# Substitutions in a nanobody designed against a bacterial DUF952 protein

A helical tryptophan is the most distinctive residue of the site on the target, a bacterial DUF952 domain-containing protein. The starting nanobody meets it and a nearby strand through CDR3, while CDR2 lies against the end of the same helix. All structures and outcomes here are computed predictions, and none has been tested experimentally.

Target sequence: MLLDIYKILTIEQWEKAQETGQVKVPLDEKDGFIHLSTATQLAATLSFFFEDCETLILLELKQQEFKETLIFEAPSPKDTRNSPFPHLYAPLNIAQVSKVWEIERGAFLLPKEILLKAEHS

Starting nanobody sequence: QVQLQESGGGLVQAGGSLRLSCAASGFTDSTDPSGWYRQAPGKEREFVAWITRGGSTEYADSVKGRFTISRDNAKNTVYLQMNSLKPEDTAVYYCARLAKLGSIWYKYWGQGTQVTVSS

Predicted starting complex, target first:
């Protein structure tokens, strides 16, 4: 069974994605691929990259939507011990999104559904 | 209660045209991102077309130039105009809508409508 993967956006990024159809984030454009996370990776990603945002948007994606363009890669070529992160080498279209949550940063709580997936993975 | 209902499917000869409709009831925002998928027997469900809240459209490569998605906001209805139909277009067609309920967006699906293209 393939793990679900996730993307974190600001409210403004999600509103624009609904208008244009594509998810655009500056870091992804700079790096040339879309940064994604598994459920177990989300807490660190939220803590490390989004600490100044009060409300965020969490997108759920099914790996079946992305064939050879979704690559799990180590954060660094030299680091073979850490769990790889999902990187998408293609545009992310909102048609490929299966579910979306608004989450409150102040509580630092992931949705219970996602926490359960992380615990059983 | 929300519901999506497809209509307009049927039997058509190759080269012909069909127009599918997806009527939405219970949804409050007729501009929700919406689209069409299809599933042929023994195959996985595949993306066909999508229309964004802003009206931008996206299509699978296999249908570009032949299919057109559109939306009538007053009727809360999404359409798929299918022209130059081919036997490989034979499938059950499903509409989908990404709509918010509370603090969660869900992808809602219709029941499907059969399209059969004969040679």
């Amino acid at each position: 069974m393939l793990l679900d993967i996730y993307k974190i956006l600001t409210i403004e990024q999600w509103e624009k994605a609904q208008e244009t159809g594509q998810v655009k984030v500056p870091l992804d454009e700079k790096d040339g691929f879309i940064h994604l996370s598994t459920a177990t990776q989300l807490a660190a990603t939220l803590s490390f990259f989004f600490e100044d945002c009060e409300t965020l948007i969490l997108l759920e994606l099914k790996q079946q939507e992305f064939k050879e363009t979704l690559i799990f890669e180590a954060p660094s070529p030299k680091d073979t011990r850490n769990s790889p992160f999902p990187h998408l080498y293609a545009p992310l279209n909102i048609a490929q999104v299966s579910k979306v949550w608004e989450i409150e940063r102040g509580a630092f709580l992931l949705p219970k559904e996602i926490l359960l997936k992380a615990e059983h993975s | 209660q929300v519901q999506l209902q497809e209509s307009g499917g049927g039997l058509v000869q190759a080269g012909g045209s069909l127009r599918l409709s997806c009527a939405a009831s219970g949804f409050t925002d007729s501009t929700d991102p919406s689209g069409w998928y299809r599933q042929a027997p023994g195959k996985e469900r595949e993306f066909v077309a999508w229309i964004t809240r802003g009206g931008s459209t996206e299509y699978a490569d296999s249908v570009k130039g032949r299919f057109t998605i559109s939306r009538d906001n007053a009727k809360n209805t999404v359409y798929l105009q299918m022209n130059s139909l081919k036997p490989e277009d034979t499938a059950v067609y499903y509409c989908a809508r990404l709509a918010k309920l509370g603090s969660i967006w869900y992808k809602y699906w219709g029941q499907g409508t059969q399209v059969t293209v004969s040679s």

Numbering is sequential along each chain and follows no antibody scheme. Each trial modifies the reference, meaning the best design so far, and is compared with it.

(1) K107L, in CDR3, makes predicted affinity far lower. The lysine hydrogen-bonds to the target backbone at Ala95 and Val97, and with leucine the nanobody has no reliable placement. A hydrocarbon side chain cannot donate these bonds, which probably explains the loss.

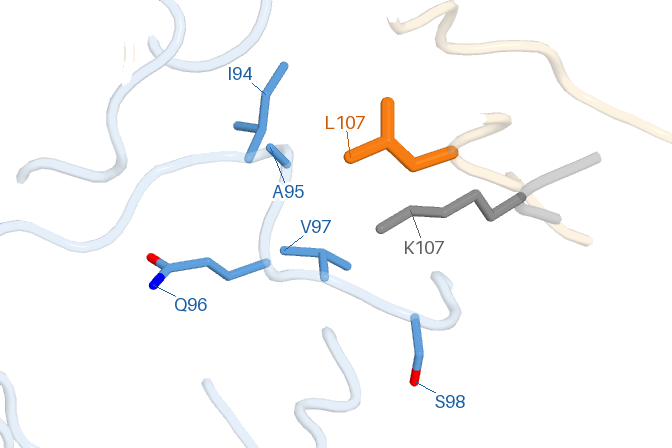
K107L, with the old side chain in gray, the new one in orange and target residues Ile94 to Ser98 in blue. Throughout, dashed lines are the polar contacts of just the one model drawn; some don't hold up in repeat predictions, and the text doesn't count them.

(2) T52V in CDR2, with S103G and I104T in CDR3, leaves the nanobody much less likely to bind, by the model. In the reference, Thr52 hydrogen-bonds to the backbone of target Glu19 and touches Thr20 and Gly21. Ser103 pairs backbones with target Glu102, and Ile104 rests on target Lys99 and Trp101. The variant's position is uncertain, and no single substitution can be blamed.

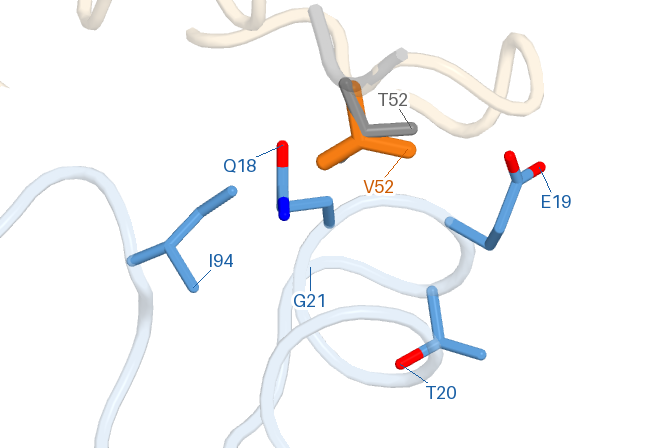
T52V beside target Glu19, Thr20 and Gly21.

(3) T52Q alone makes the modelled interaction much weaker. No dependable complex emerges. Glutamine is polar but longer than threonine, so it may not fit where the hydroxyl reaches the backbone of target Glu19.

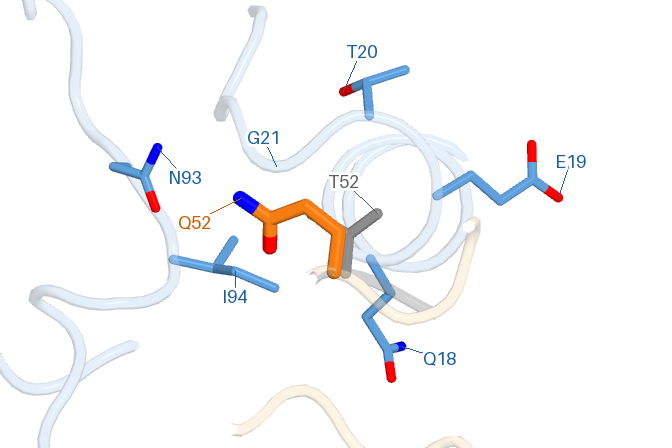
T52Q with target Gln18 to Gly21, Asn93 and Ile94.

(4) G54Y in CDR2, with I104F and W105L in CDR3, is predicted to be strongly deleterious. Gly54 originally shares a backbone hydrogen bond with target Glu19. Trp105 lies against target Trp14, Ile57, Val100 and Glu102, and pairs backbones with Val100. Leucine may underfill that largely hydrophobic patch, but the variant cannot be placed reliably, and added bulk at 54 or 104 could also matter.

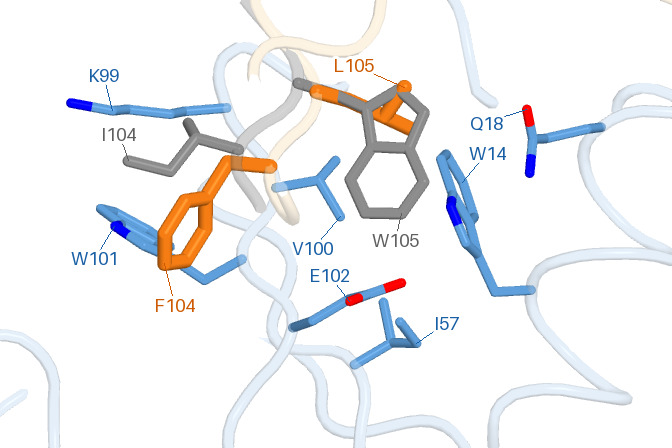
W105L and I104F, overlaid on the reference pose, near target Trp14, Ile57 and Lys99 to Glu102.

(5) W50H in CDR2, with K100Y and W105F in CDR3, lowers predicted affinity sharply. These substitutions shrink the ring that covers target Ala95, remove the charge that pairs with target Glu102, and reduce the aromatic surface facing target Trp14, respectively. Any could contribute, and the new binding geometry is unresolved.

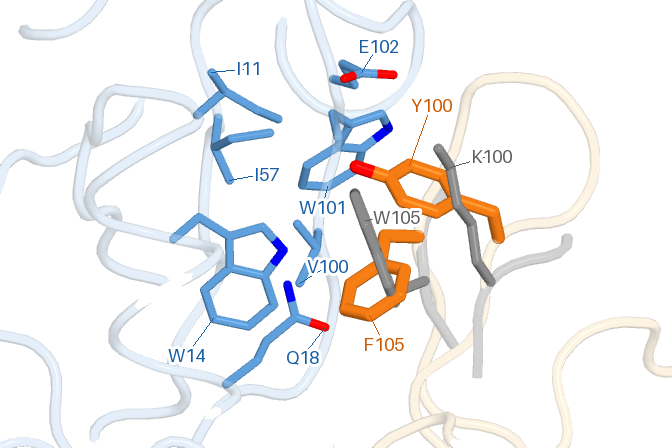
W105F and K100Y near target Trp14, Ile57, Val100 and Glu102.

(6) S103R, in CDR3, makes the modelled interaction stronger. Arginine keeps serine's backbone hydrogen bond with target Glu102, adds salt bridges to Glu102 and Glu104, and lies against the latter. Its long, positive side chain appears well matched to this acidic stretch of strand. The variant becomes the reference.

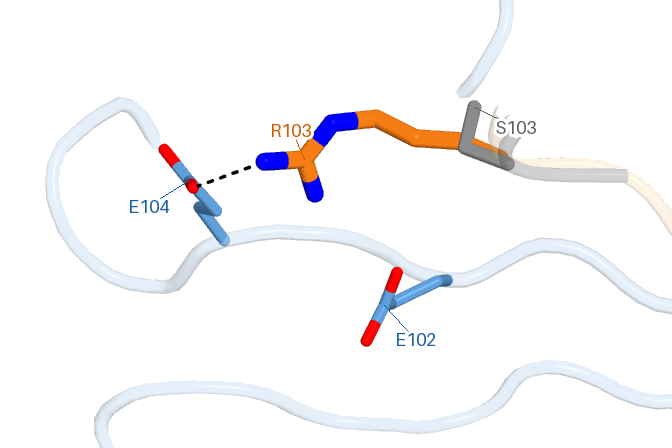
S103R with target Glu102 and Glu104.

(7) K107M is predicted to be highly deleterious. Methionine approaches lysine in length but lacks the amino group that bonds to the backbone of target Ala95 and Val97. The nanobody has no well-defined position, suggesting that a long, flexible chain is not enough.

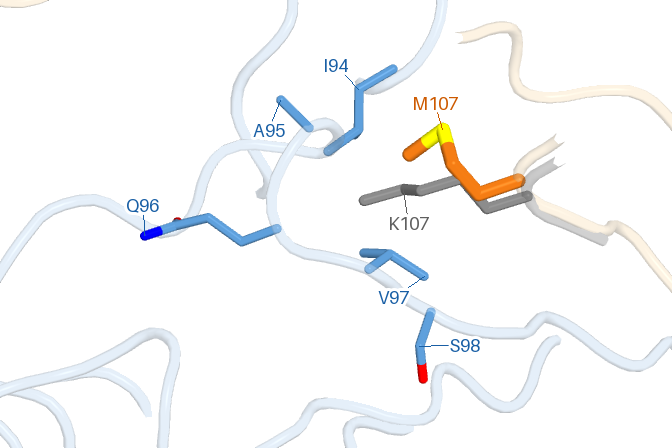
K107M near target Ile94 to Ser98.

(8) R53S, in CDR2, lowers predicted affinity. Arginine hydrogen-bonds to target Gln18 and lies across Gln18 and Glu19. Serine retains the backbone pairing with Gln18 and bonds to the backbone of both residues, but loses the packing. The surface covered by a long side chain seems to be worth more than these new bonds.

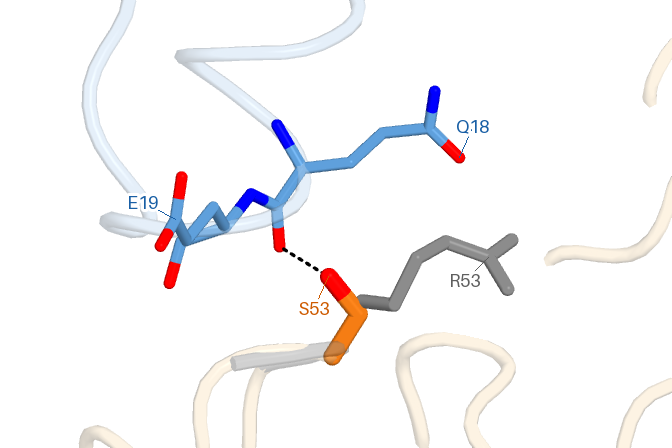
R53S beside target Gln18 and Glu19.

(9) With R103Y, the nanobody is less likely to bind, by the model. Tyrosine keeps no consistent target contact, so the salt bridges to Glu102 and Glu104 and the backbone bond disappear. The nanobody also shifts, separating its Pro33 from target Gln18 and its Phe47 from target Ala95. Arginine may therefore help hold the overall orientation.

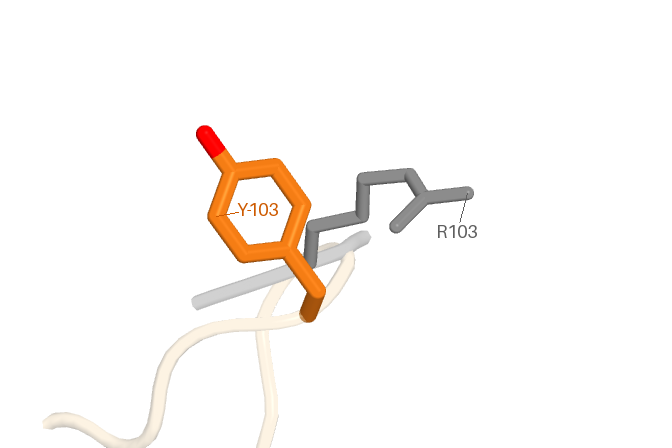
R103Y, with the reference nanobody overlaid on the new pose and no target residue near enough to draw.

(10) K107T greatly weakens the modelled interaction. No trustworthy placement is found. Threonine can donate a hydrogen bond, but is probably too short to replace lysine at the backbone of target Ala95 and Val97, and it has no charge.

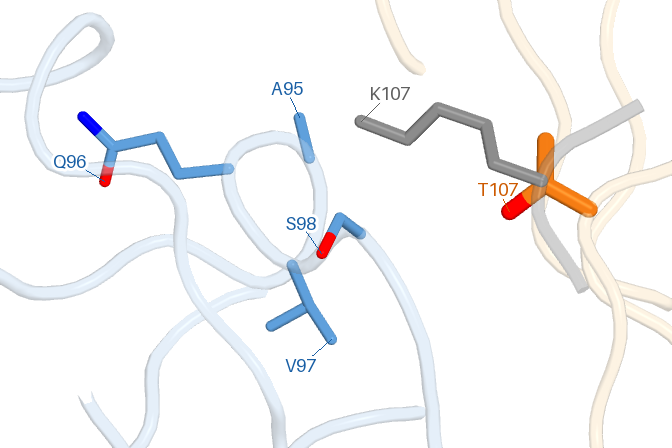
K107T near target Ala95 to Ser98.

(11) R103M gives a far lower predicted affinity. Methionine cannot form arginine's salt bridges with target Glu102 and Glu104, and the complex is left uncertain. Lost charge probably contributes, though the contacts do not explain why methionine fares worse than the equally uncharged tyrosine.

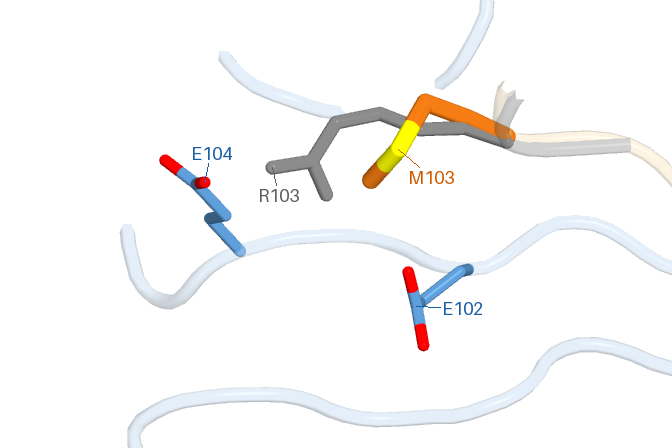
R103M with target Glu102 and Glu104.

(12) L98I, in CDR3, is predicted to be deleterious. Both isomers touch target Trp14, but their neighbors change. Nanobody Trp105 gains contact with target Gln18, while Ile104 loses target Lys99, and Arg103 loses its backbone bond to target Glu102 and its packing against Glu104. Branching closer to the backbone may alter how the loop sits along the strand.

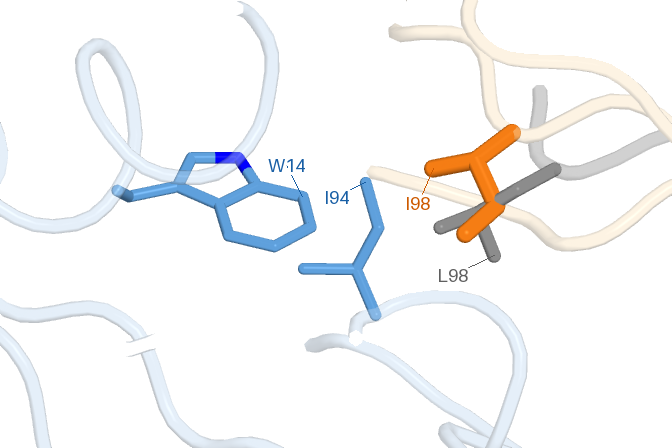
L98I beside target Trp14 and Ile94.

(13) G54F, R103E and Y106D together make binding far less likely, by the model. Phenylalanine adds bulk where glycine bonds to target Glu19, glutamate brings negative charge toward target Glu102 and Glu104, and aspartate replaces the CDR3 ring resting on target Lys99. Charge repulsion is plausible, but the arrangement is unresolved and the effects cannot be separated.

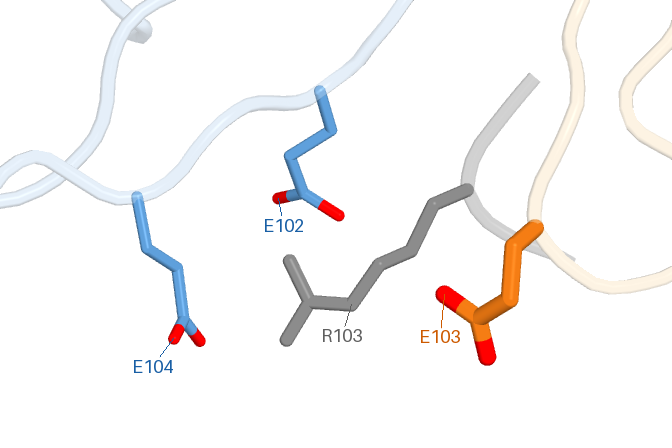
R103E, overlaid on the reference pose, with target Glu102 and Glu104.

(14) After K107I, predicted affinity is much lower. Isoleucine cannot supply the hydrogen bonds to target Ala95 and Val97 and, like leucine, methionine and threonine, yields no reliable complex. The position appears to need both the reach and the charged tip of lysine.

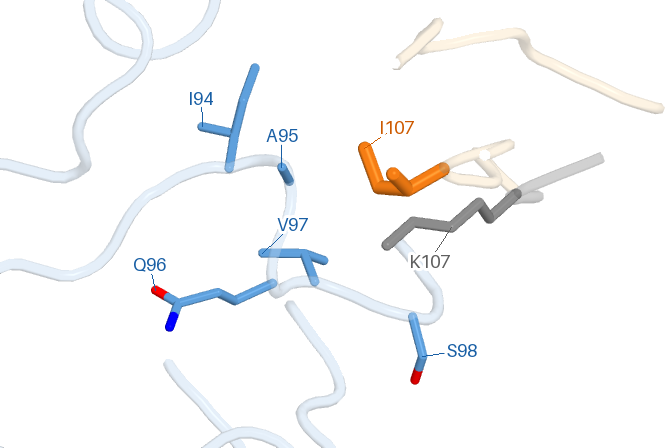
K107I near target Ile94 to Ser98.

(15) G54Q and S56G in CDR2, with Y106G in CDR3, make the modelled interaction far weaker. Gln54 touches target Glu19 but lacks glycine's backbone bond. Gly56 gives up serine's glancing contact with target Glu19 and Thr20, and Gly106 loses target Lys99. Arg103 also loses both bonds to target Glu102 and its packing against Glu104. New contacts from Leu98, Trp105 and Lys107 to target Ile94, Gln18 and Ser98, respectively, evidently do not compensate. Each substitution's share is unknown.

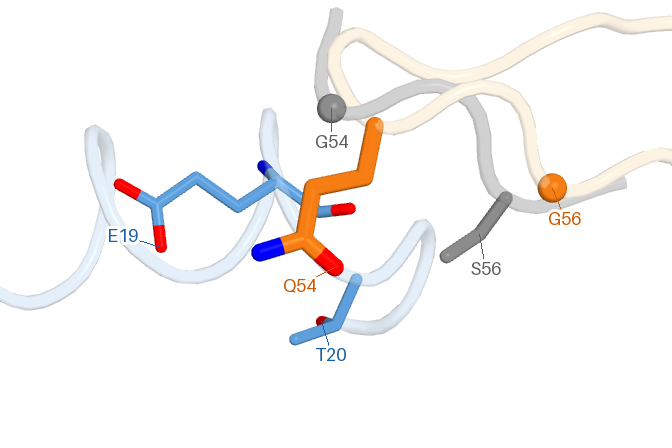
G54Q and S56G beside target Glu19 and Thr20.

(16) T52S is predicted to be beneficial. Serine keeps the hydrogen bond to the backbone of target Glu19 and the contact with Thr20, while losing that with Gly21. No added contact explains the gain, although a smaller hydroxyl-bearing residue may fit more easily, consistent with the glutamine result. T52S joins S103R in the reference.

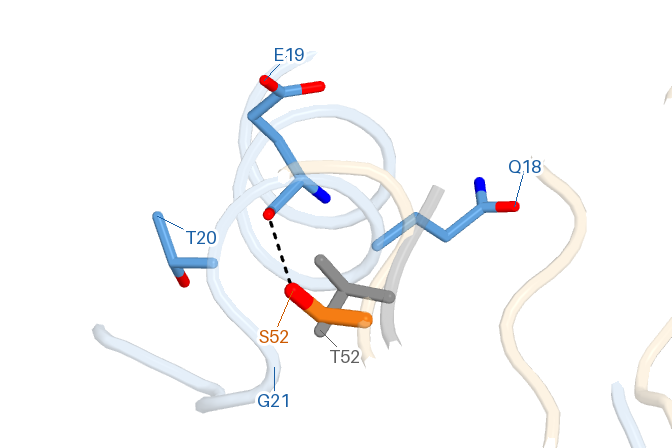
T52S beside target Gln18 to Gly21.

(17) R53K and S56N in CDR2, with I104V in CDR3, raise predicted affinity. Lys53 loses arginine's side-chain hydrogen bond to target Gln18, but keeps the backbone pairing and lies against Gln18 and Glu19. Where serine only grazes target Thr20, Asn56 rests against it and bonds to its backbone. Val104 preserves the contacts with target Lys99 and Trp101. The new asparagine bond is one possible contributor, but no trial isolates it. All three substitutions are carried forward.

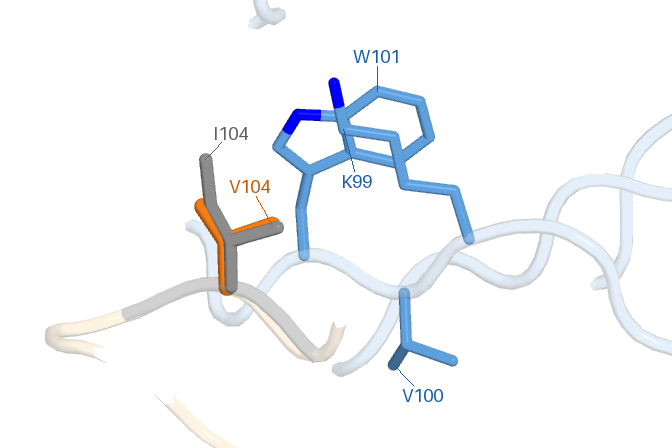
I104V with target Lys99, Val100 and Trp101.

The best design overall carries T52S, R53K, S56N, S103R and I104V. Its predicted affinity is far higher than that of the starting nanobody, and its interface is modelled with confidence.

Final nanobody sequence: QVQLQESGGGLVQAGGSLRLSCAASGFTDSTDPSGWYRQAPGKEREFVAWISKGGNTEYADSVKGRFTISRDNAKNTVYLQMNSLKPEDTAVYYCARLAKLGRVWYKYWGQGTQVTVSS

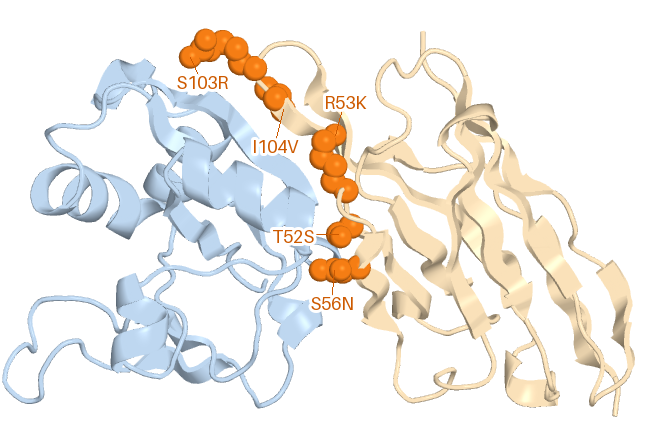
The final complex, with the target in pale blue, the nanobody in pale orange and side chains that differ from the start as orange spheres.

Against this target, the predictions favor long, positive side chains at two CDR3 positions: Lys107 for the target backbone at Ala95 and Val97, and Arg103 for target Glu102 and Glu104. Leucine is preferred to isoleucine at 98, beside target Trp14. The best design also retains Trp105 on the hydrophobic patch, Lys100 paired with target Glu102, Tyr106 against target Lys99, Trp50 over target Ile94 and Ala95, and a branched hydrophobic residue at 104. These five positions are varied only in combinations, so their individual needs are less certain. Framework Tyr37 and Phe47 also meet target Ala95 but are untested.

In CDR2, the predictions favor a small hydroxyl at 52 and a long, basic side chain at 53. With less certainty, they favor glycine at 54 and asparagine at 56, completing a run of hydrogen bonds to the target backbone from Gln18 to Thr20. They disfavor removing the positive charge at 103 or 107, lengthening residue 52 and shortening residue 53 to serine, as well as combinations that shrink Trp105 or Tyr106 or enlarge Gly54.